# Editing a minibinder against a UBC core domain

The binder covered a surface formed by the first helix of a eukaryotic UBC core domain-containing protein, the N-terminal tail leading into that helix, and a nearby loop. Hydrophobic side chains lie in the middle of this patch, with glutamates along one edge and serines and backbone groups available for hydrogen bonds.

Target sequence: MSKVPRSFRLLEELEKGEKGMGPESCSYGLADGDDITMTRWNGTILGPPHSNHENRIYSLSIECGPNYPDAPPVLFFISKINLPCVSPKTGQVMPSEFHLLRDWKRSCTMEKILLELRKEMASPSNKRLPQPKEGSTFK

Starting minibinder, 87 residues long: HRLSKEADITLLRVRIYVPKEYLKENKDSDNIELKEEAQRLLNSFSKKYAELVEKTKDGGGRDEFEKLYEENRKELYSFMDKVRAAQ

The predicted pose of the binder on its target:
Amino acid sequence: MSKVPRSFRLLEELEKGEKGMGPESCSYGLADGDDITMTRWNGTILGPPHSNHENRIYSLSIECGPNYPDAPPVLFFISKINLPCVSPKTGQVMPSEFHLLRDWKRSCTMEKILLELRKEMASPSNKRLPQPKEGSTFK
Amino acid sequence: HRLSKEADITLLRVRIYVPKEYLKENKDSDNIELKEEAQRLLNSFSKKYAELVEKTKDGGGRDEFEKLYEENRKELYSFMDKVRAAQ
Repeated sequence: MSKVPRSFRLLEELEKGEKGMGPESCSYGLADGDDITMTRWNGTILGPPHSNHENRIYSLSIECGPNYPDAPPVLFFISKINLPCVSPKTGQVMPSEFHLLRDWKRSCTMEKILLELRKEMASPSNKRLPQPKEGSTFK
Repeated sequence: HRLSKEADITLLRVRIYVPKEYLKENKDSDNIELKEEAQRLLNSFSKKYAELVEKTKDGGGRDEFEKLYEENRKELYSFMDKVRAAQ
């Protein structure tokens, strides 16, 4: 009996991201080309129109640990953002505050997470939240 | 051009890792045929990686690189499908 390794999912996600077949509003790829275990990733989200995030490009770091995709990735915003599911101190997308990470399913992907975070930015309760100075970052 | 070459090299490195990880995760599996295929892919991809890096060192051989790159990808995805079917 054969076990399907973690790398099967990550290779498929990598190639989808490299081909640009995902939505134009979000992108992701390996943070370091030498990372053959595909653990550390960069993500970007274009802030949605008609929101205080509009036209800003948000950078994130994403870590797919050894138990991915059975366990969720860990995500940090690098670009400062005022969003309830993001720690104002560290930029971490807090699992208890974000449904895809709270109720993680192994069928979920990095692309789906980024799209859902963008949807959170556009929600009626969040789209008018005051935002930090554009270009500022969590330290 | 240079960025595209580096991305292709990264994908080749990852593709060597995939059959290597399969062999590690399934060392106790009784599916000898898949283990033998994974070992063959690991050996073949490692050799092809070294050859492709050498051929593209001075910037030549782009068409041959793309052909071998696509062939490598087809072999790996065929193997991955077999593993999923045997699960």

The binder's first helix ran from the target loop around Gly33 and Ile36, across target Leu11 and Phe8, to the tail at target Ser2. Its third helix covered target Phe8 and Leu11 as well and paired arginines with target Glu12 and Glu15, while its second helix made no steady contact. All structures described here were computer models, and the outcomes were predicted from them, not measured. Each variant was made by editing the binder in the best design so far and was compared with that design.

1. The first variant combined Thr10Leu, Arg13Gly and Met80Tyr. In the binder's first helix, Thr10 had hydrogen-bonded to the backbone of target Gly33, and Arg13 had rested on target Ile36. Met80, in the third helix, had lain against target Phe8, Leu11 and Glu12. The combination was computed to be strongly unfavorable and was dropped. The binder could no longer be placed reliably. A lost hydrogen bond, a helix-loosening glycine or a bulky ring at the center could each have contributed.

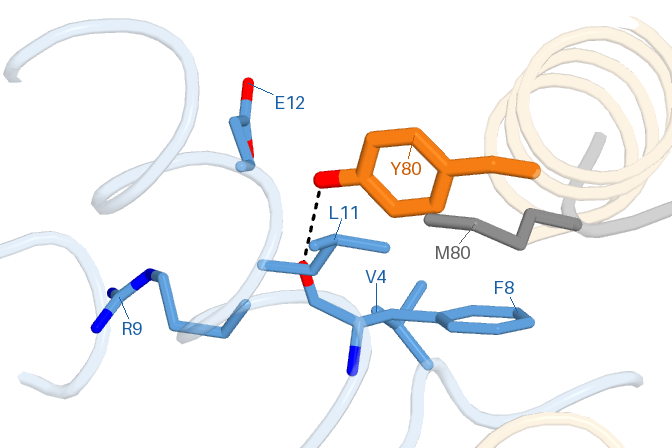
Binder edit Met80Tyr near target Phe8, Leu11 and Glu12, with the old side chain in gray, the new one in orange and target residues in blue. The close-ups each come from a single predicted structure, whose polar contacts are dashed; a bond that most other predictions lack is treated as absent in the text.

2. Leu76Ile and Met80Arg changed third-helix residues that had both touched target Leu11, with the methionine also reaching target Phe8 and Glu12. The modelled interface deteriorated sharply, and the starting design stayed. No dependable binding geometry emerged. Arginine probably brought a charge into a hydrophobic patch, although isoleucine, which branches close to the backbone and suits helices less well than leucine, may share the blame.

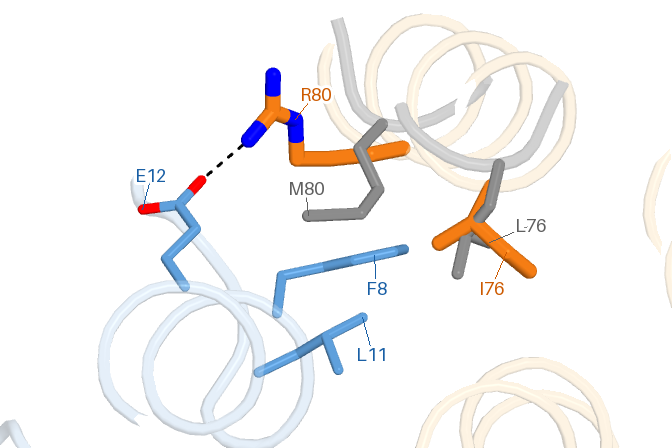
Binder edits Met80Arg and Leu76Ile beside target Phe8, Leu11 and Glu12.

3. Glu21Tyr replaced a first-helix glutamate that had sat against target Pro5 and hydrogen-bonded to both the backbone and the side chain of target Ser7. This variant underperformed in silico and was set aside. Its position on the target was uncertain. A carboxylate can accept hydrogen bonds from a backbone amide and a hydroxyl at once, an arrangement that tyrosine probably could not reproduce.

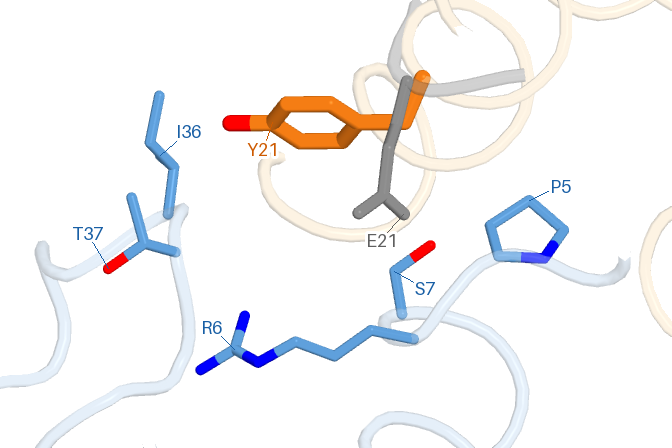
Binder edit Glu21Tyr with target Pro5, Arg6, Ser7, Ile36 and Thr37.

4. Glu21Thr altered the same partner of target Ser7, while Gln87Ile changed the binder's last residue, which had touched target Val4. The pair was inferior by the score and was not kept. Again the complex was poorly defined. Threonine may be too short to make the glutamate's hydrogen bonds, which would fit the tyrosine result, but the effect of Gln87Ile could not be separated.

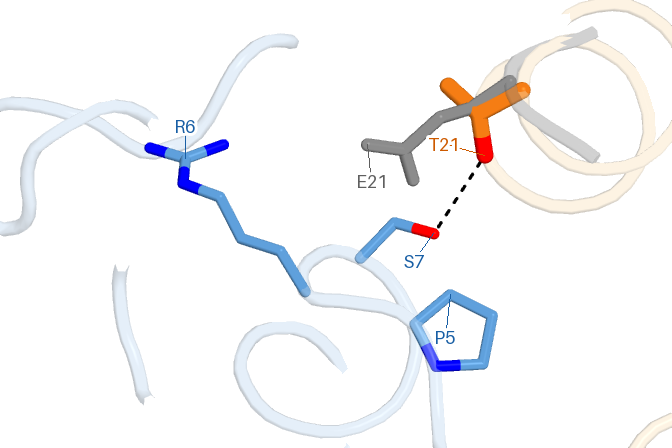
Binder edit Glu21Thr next to target Pro5, Arg6 and Ser7.

5. Ala7Val enlarged a residue early in the first helix that had only grazed target Glu18. The edit was computed to be favorable and was carried forward. Valine settled against target Glu18, and farther along the helix binder Glu25 gained contact with target Pro5. The added methyl groups probably filled a gap at the rim, since even a charged residue such as glutamate offers carbon atoms to lean on.

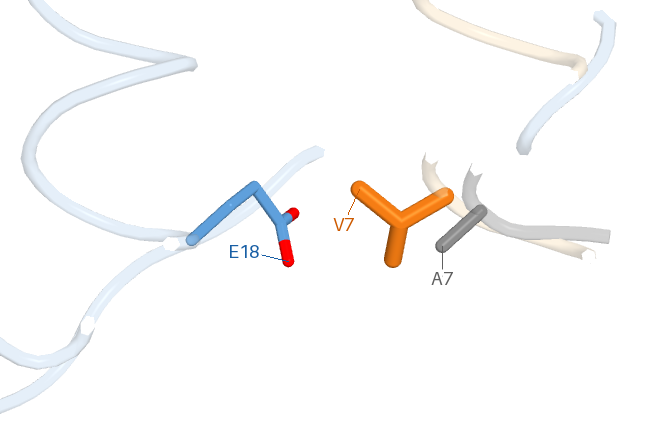
Binder edit Ala7Val beside target Glu18.

6. Arg13Val and Glu25Tyr both fell in the first helix. In the best design so far, the arginine had formed a salt bridge with target Asp34 and touched target Ile36, while the glutamate had met target Pro5. The modelled interface deteriorated, so neither edit was retained. Valine still reached target Ile36, and tyrosine spread over target Lys3, Val4 and Pro5. Losing the salt bridge may have cost more than the wider aromatic contact returned.

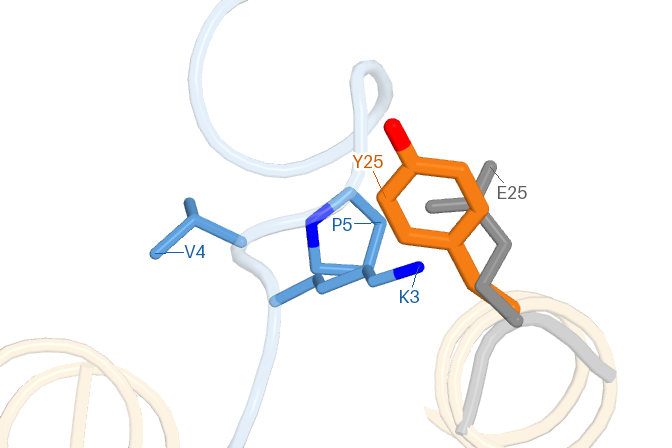
Binder edit Glu25Tyr alongside target Lys3, Val4 and Pro5.

7. Leu3Asp, Val83Phe and Arg84Glu came together. Binder Leu3, in the opening loop, had no lasting partner. In the third helix, Val83 had nestled against target Val4 and Phe8, and Arg84 had formed a salt bridge with target Glu12. The variant was far inferior by the score and was discarded. It gave no trustworthy arrangement of the two chains. Repulsion between the new glutamate and target Glu12 is a plausible cause, as is crowding by the phenylalanine.

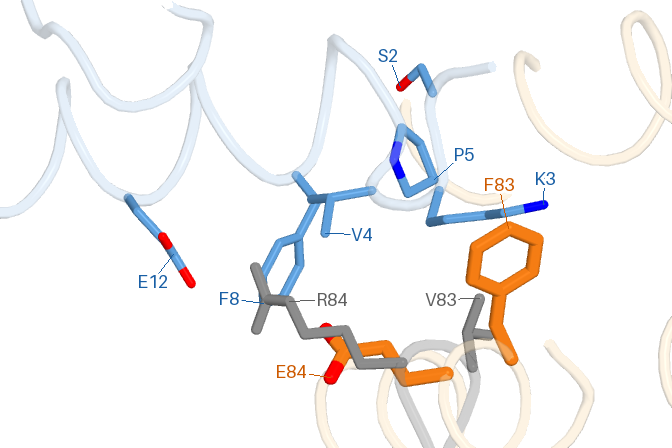
Binder edits Val83Phe and Arg84Glu near target Val4, Phe8 and Glu12.

8. His1Lys changed the binder's first residue, which had made no consistent contact with the target. The computed outcome was essentially unchanged, and the edit was not adopted. Lysine found no regular partner either, though binder Val18 picked up contact with target Leu11. The chain end was probably too loosely engaged in this design for the swap to matter.

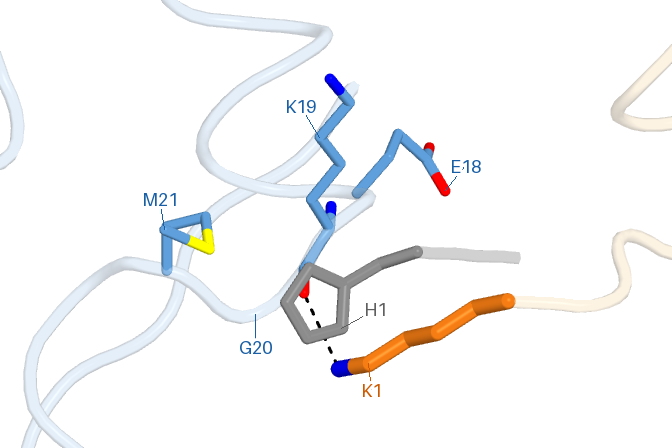
Binder edit His1Lys with target Glu18, Lys19, Gly20 and Met21.

9. Tyr22Asn shortened a first-helix residue that had hydrogen-bonded to target Ser2 and lain against both that serine and target Pro5. This single edit was computed to be highly unfavorable, and tyrosine stayed. The variant had no well-defined placement on the target. Asparagine can form hydrogen bonds, but it probably lacked the reach and the flat ring needed to hold the target's tail.

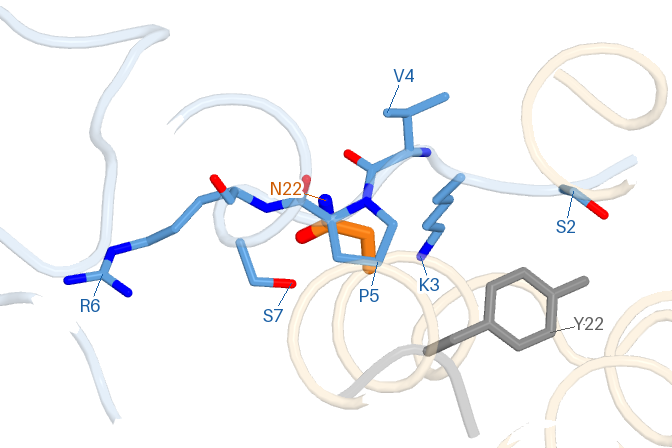
Binder edit Tyr22Asn with the target stretch from Ser2 to Ser7.

10. Ile32Lys, in the second helix, and Asp58Asn, in a loop, replaced residues that had not engaged the target. The variant outperformed the best design so far in silico, and both edits were carried forward. Neither new residue engaged the target, so the contacts do not explain the gain. An effect on the binder's own fold or overall charge is possible.

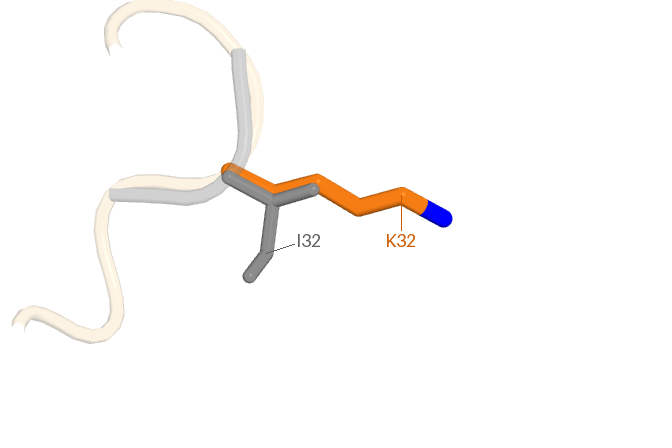
Binder edit Ile32Lys, with no target residue close enough to be drawn.

11. His1Lys was next paired with Asp8Leu. The histidine had by now been brushing target Glu18, Lys19 and Gly20, while the first-helix aspartate had no steady partner. The modelled interface deteriorated, and the pair was left out. Lysine leaned on target Lys19, leucine stayed free, and binder Tyr69 gained a hydrogen bond to target Glu15. However, binder Thr10 lost its hydrogen bond to target Gly33, and binder Val14 and Tyr17 parted from target Leu11 and Ser7, respectively. These losses suggest that the first helix sat less well in this design.

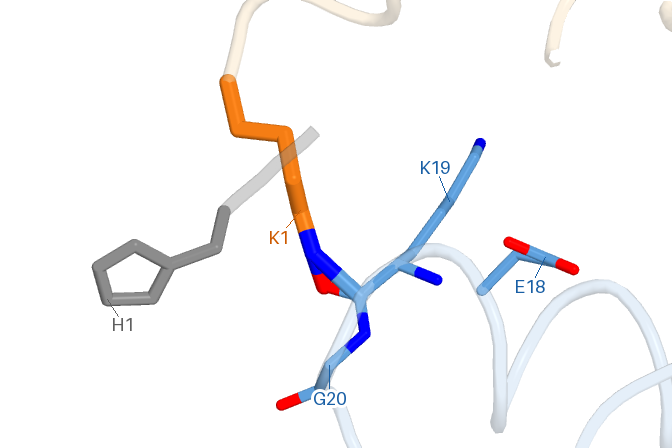
Binder edit His1Lys near target Glu18, Lys19 and Gly20.

12. Leu3Tyr and Tyr17Leu changed a loop leucine that had come to rest on target Glu18 and a first-helix tyrosine that had spanned target Ser7, Ile36 and Thr37. The result was inferior by the score and was not retained. The new tyrosine had no regular contact, and the new leucine only skimmed target Ile36. Binder Glu6 gained contact with target Gly33, but losses included the salt bridge to target Asp34. Leucine was probably too small to bridge the target's helix and loop, although either edit could have been responsible.

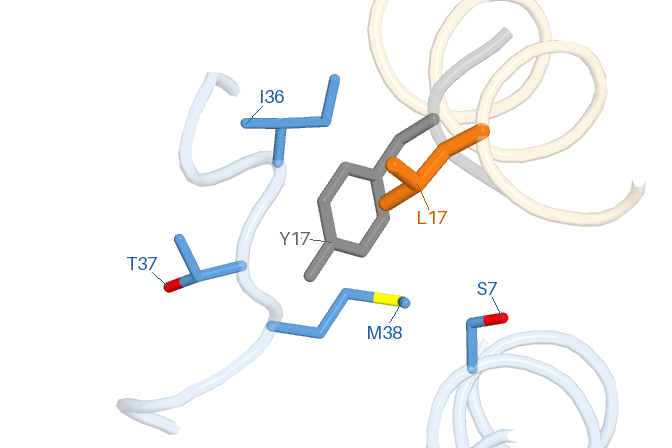
Binder edit Tyr17Leu among target Ser7, Ile36, Thr37 and Met38.

13. Leu3Phe and Leu34Asp replaced the leucine lying on target Glu18 and a second-helix leucine at the fringe of target Ser2. The variant underperformed in silico, so both leucines stayed. Phenylalanine did not hold the Glu18 contact, and aspartate remained marginal. Binder Val83 lost target Val4, while binder Arg84 and Gln87 gained contacts with target Phe8 and Ser2, respectively. Both aromatic replacements of binder Leu3 had now lost its contact, hinting that rings fit poorly there, though neither was tested alone.

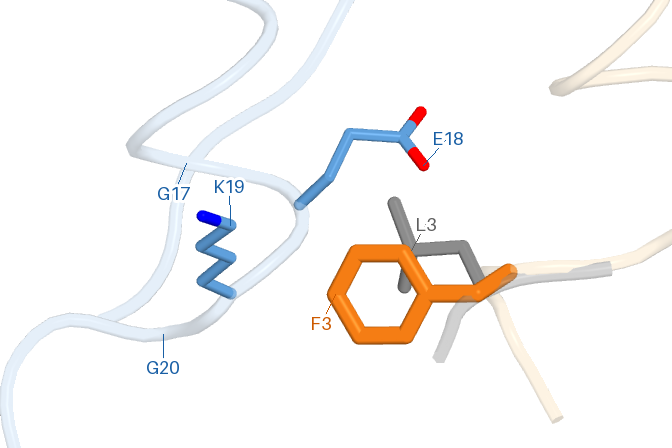
Binder edit Leu3Phe with target Gly17, Glu18, Lys19 and Gly20.

14. Arg15Gln, Glu25Val and Tyr49Phe were made together. In the first helix, the arginine had touched target Leu11 and formed a salt bridge with target Glu15, and the glutamate had met target Pro5. The second-helix tyrosine had no target partner. The modelled interface improved, and all three edits were kept. Valine lay against target Lys3, while glutamine and phenylalanine made no lasting contact. Target Glu15 gained a hydrogen bond from binder Tyr69 and closer contact with binder Arg73, which may have compensated for the lost salt bridge. No single edit can be given the credit.

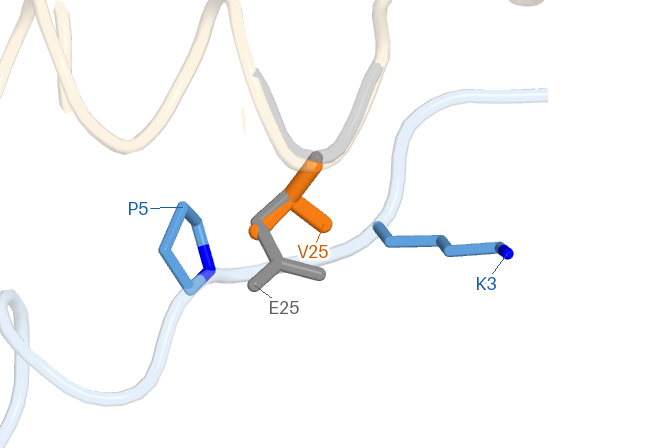
Binder edit Glu25Val beside target Lys3 and Pro5.

15. Asn31Tyr changed a loop residue that had just reached target Ser2, and Met80Pro changed the methionine covering target Phe8, Leu11 and Glu12. This variant underperformed by a wide margin in silico and was rejected. Its binding mode could not be established. Proline lacks the amide hydrogen that a helix needs and probably distorted the third helix. Every variant that removed binder Met80 fared very poorly, though each also carried other edits.

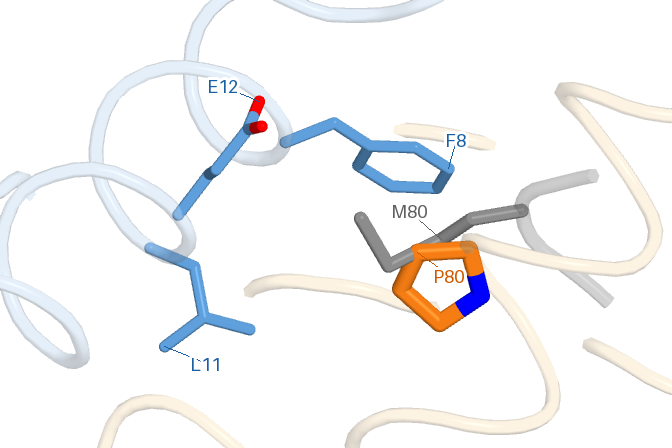
Binder edit Met80Pro facing target Phe8, Leu11 and Glu12.

16. Leu12Ala trimmed a first-helix residue that had no sustained contact with the target. The edit was computed to be unfavorable and was dropped. Alanine made no contact either, but the interface rearranged. Binder Leu3, Arg13 and Tyr17 lost their respective links to target Lys19, Asp34 and Thr37, while binder Val14, Val18 and Leu76 found new contacts. The leucine may have supported the binder's fold and so positioned its neighbors.

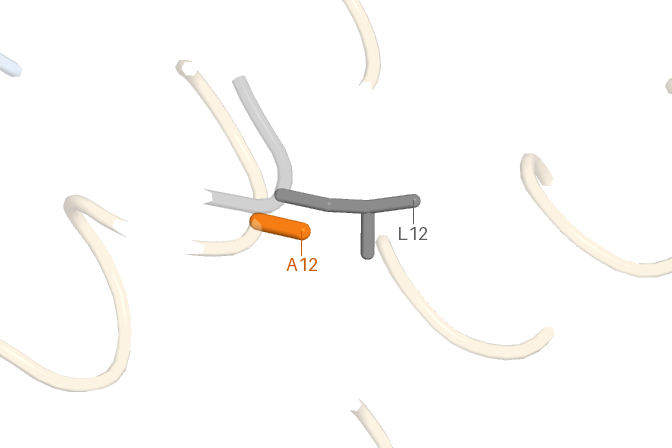
Binder edit Leu12Ala, with no target residue near enough to appear.

17. His1Lys and Asp8Leu were applied to the design that now carried Arg15Gln, Glu25Val and Tyr49Phe. The histidine had lightly touched target Lys19, and the aspartate had no target partner. The pair was superior by the score and was carried forward. Lysine hydrogen-bonded to the backbone of target Glu18 and lay along target Lys19, while leucine remained free. Binder Val18 and Leu76 drew away from target Leu11, and binder Tyr69 sat less closely on target Glu15. Unlike in variant 11, the lysine found a backbone partner and the hydrogen bond to target Gly33 survived, which may explain why the same edits had opposite outcomes.

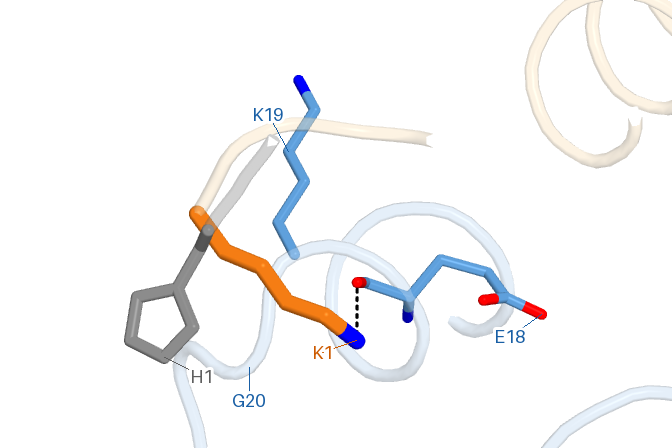
Binder edit His1Lys alongside target Glu18, Lys19 and Gly20.

18. Arg84Lys exchanged a third-helix arginine that had rested on target Phe8 and paired with target Glu12. The variant was about level by the score, and arginine stayed. Lysine preserved the salt bridge without the contact to Phe8, suggesting that positive charge mattered more here than the exact shape of the side chain.

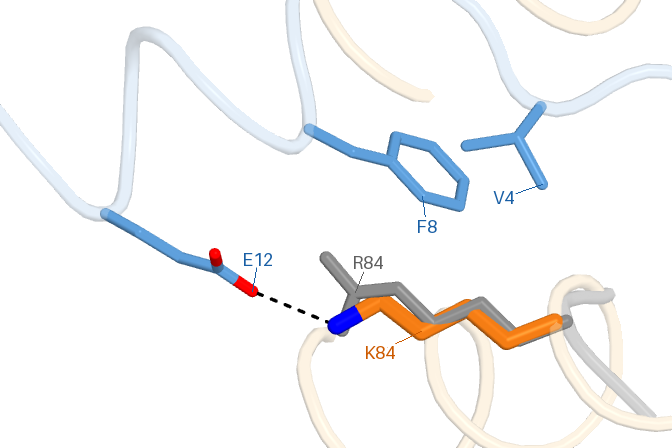
Binder edit Arg84Lys near target Val4, Phe8 and Glu12.

19. Arg84Lys was combined with Arg2Lys in the opening loop and Arg40Asp in the second helix. Of these binder arginines, only Arg84 had engaged the target, at Phe8 and Glu12. The modelled interface neither improved nor deteriorated appreciably, and the edits were not adopted. Binder Lys84 kept both interactions and the other new residues made none, consistent with a conservative swap accompanied by tolerated changes outside the interface.

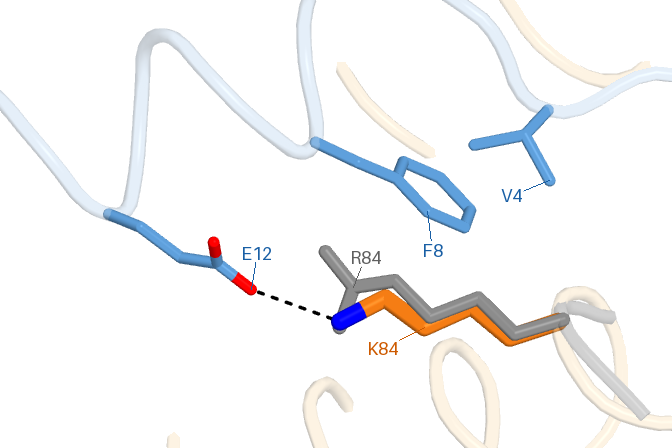
Binder edit Arg84Lys with target Val4, Phe8 and Glu12.

The best design overall was variant 17, which was far superior to the starting design by the score. It carried His1Lys, Ala7Val, Asp8Leu, Arg15Gln, Glu25Val, Ile32Lys, Tyr49Phe and Asp58Asn.

Final sequence: KRLSKEVLITLLRVQIYVPKEYLKVNKDSDNKELKEEAQRLLNSFSKKFAELVEKTKNGGGRDEFEKLYEENRKELYSFMDKVRAAQ

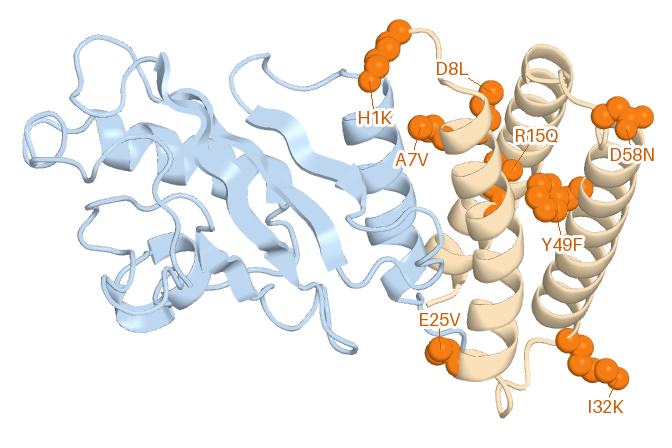
The whole final complex, with the target in pale blue, the binder in pale orange and the side chains that differ from the start as orange spheres.

Against this target, the predictions favor a hydrophobic center of moderately sized side chains, with binder Val14, Val18, Met80 and Val83 covering target Val4, Phe8, Leu11 and Met38. Around it they favor polar groups with the reach to meet specific partners, most clearly binder Glu21 at target Ser7 and binder Tyr22 at target Ser2 and Pro5. Evidence from combined edits also supports holding the target loop through binder Thr10 at target Gly33, binder Arg13 at target Asp34, and the ring of binder Tyr17 over target Ile36 and Thr37.

Along the acidic edge, the predictions favor a positive residue at binder position 84, either arginine or lysine, opposite target Glu12. Binder Tyr69, Arg73 and Tyr77 served target Glu15 without an arginine at position 15. At the rim, valine was preferred to alanine at binder position 7, while Leu3, Val25 and Lys1 of the binder have less direct support, the lysine depending on the surrounding design. The changes to avoid are replacing binder Glu21 or Tyr22, trimming binder Leu12 despite its lack of target contact and, less certainly, facing target Glu12 with a negative charge or putting a charge, a bulky ring or a proline into the hydrophobic center.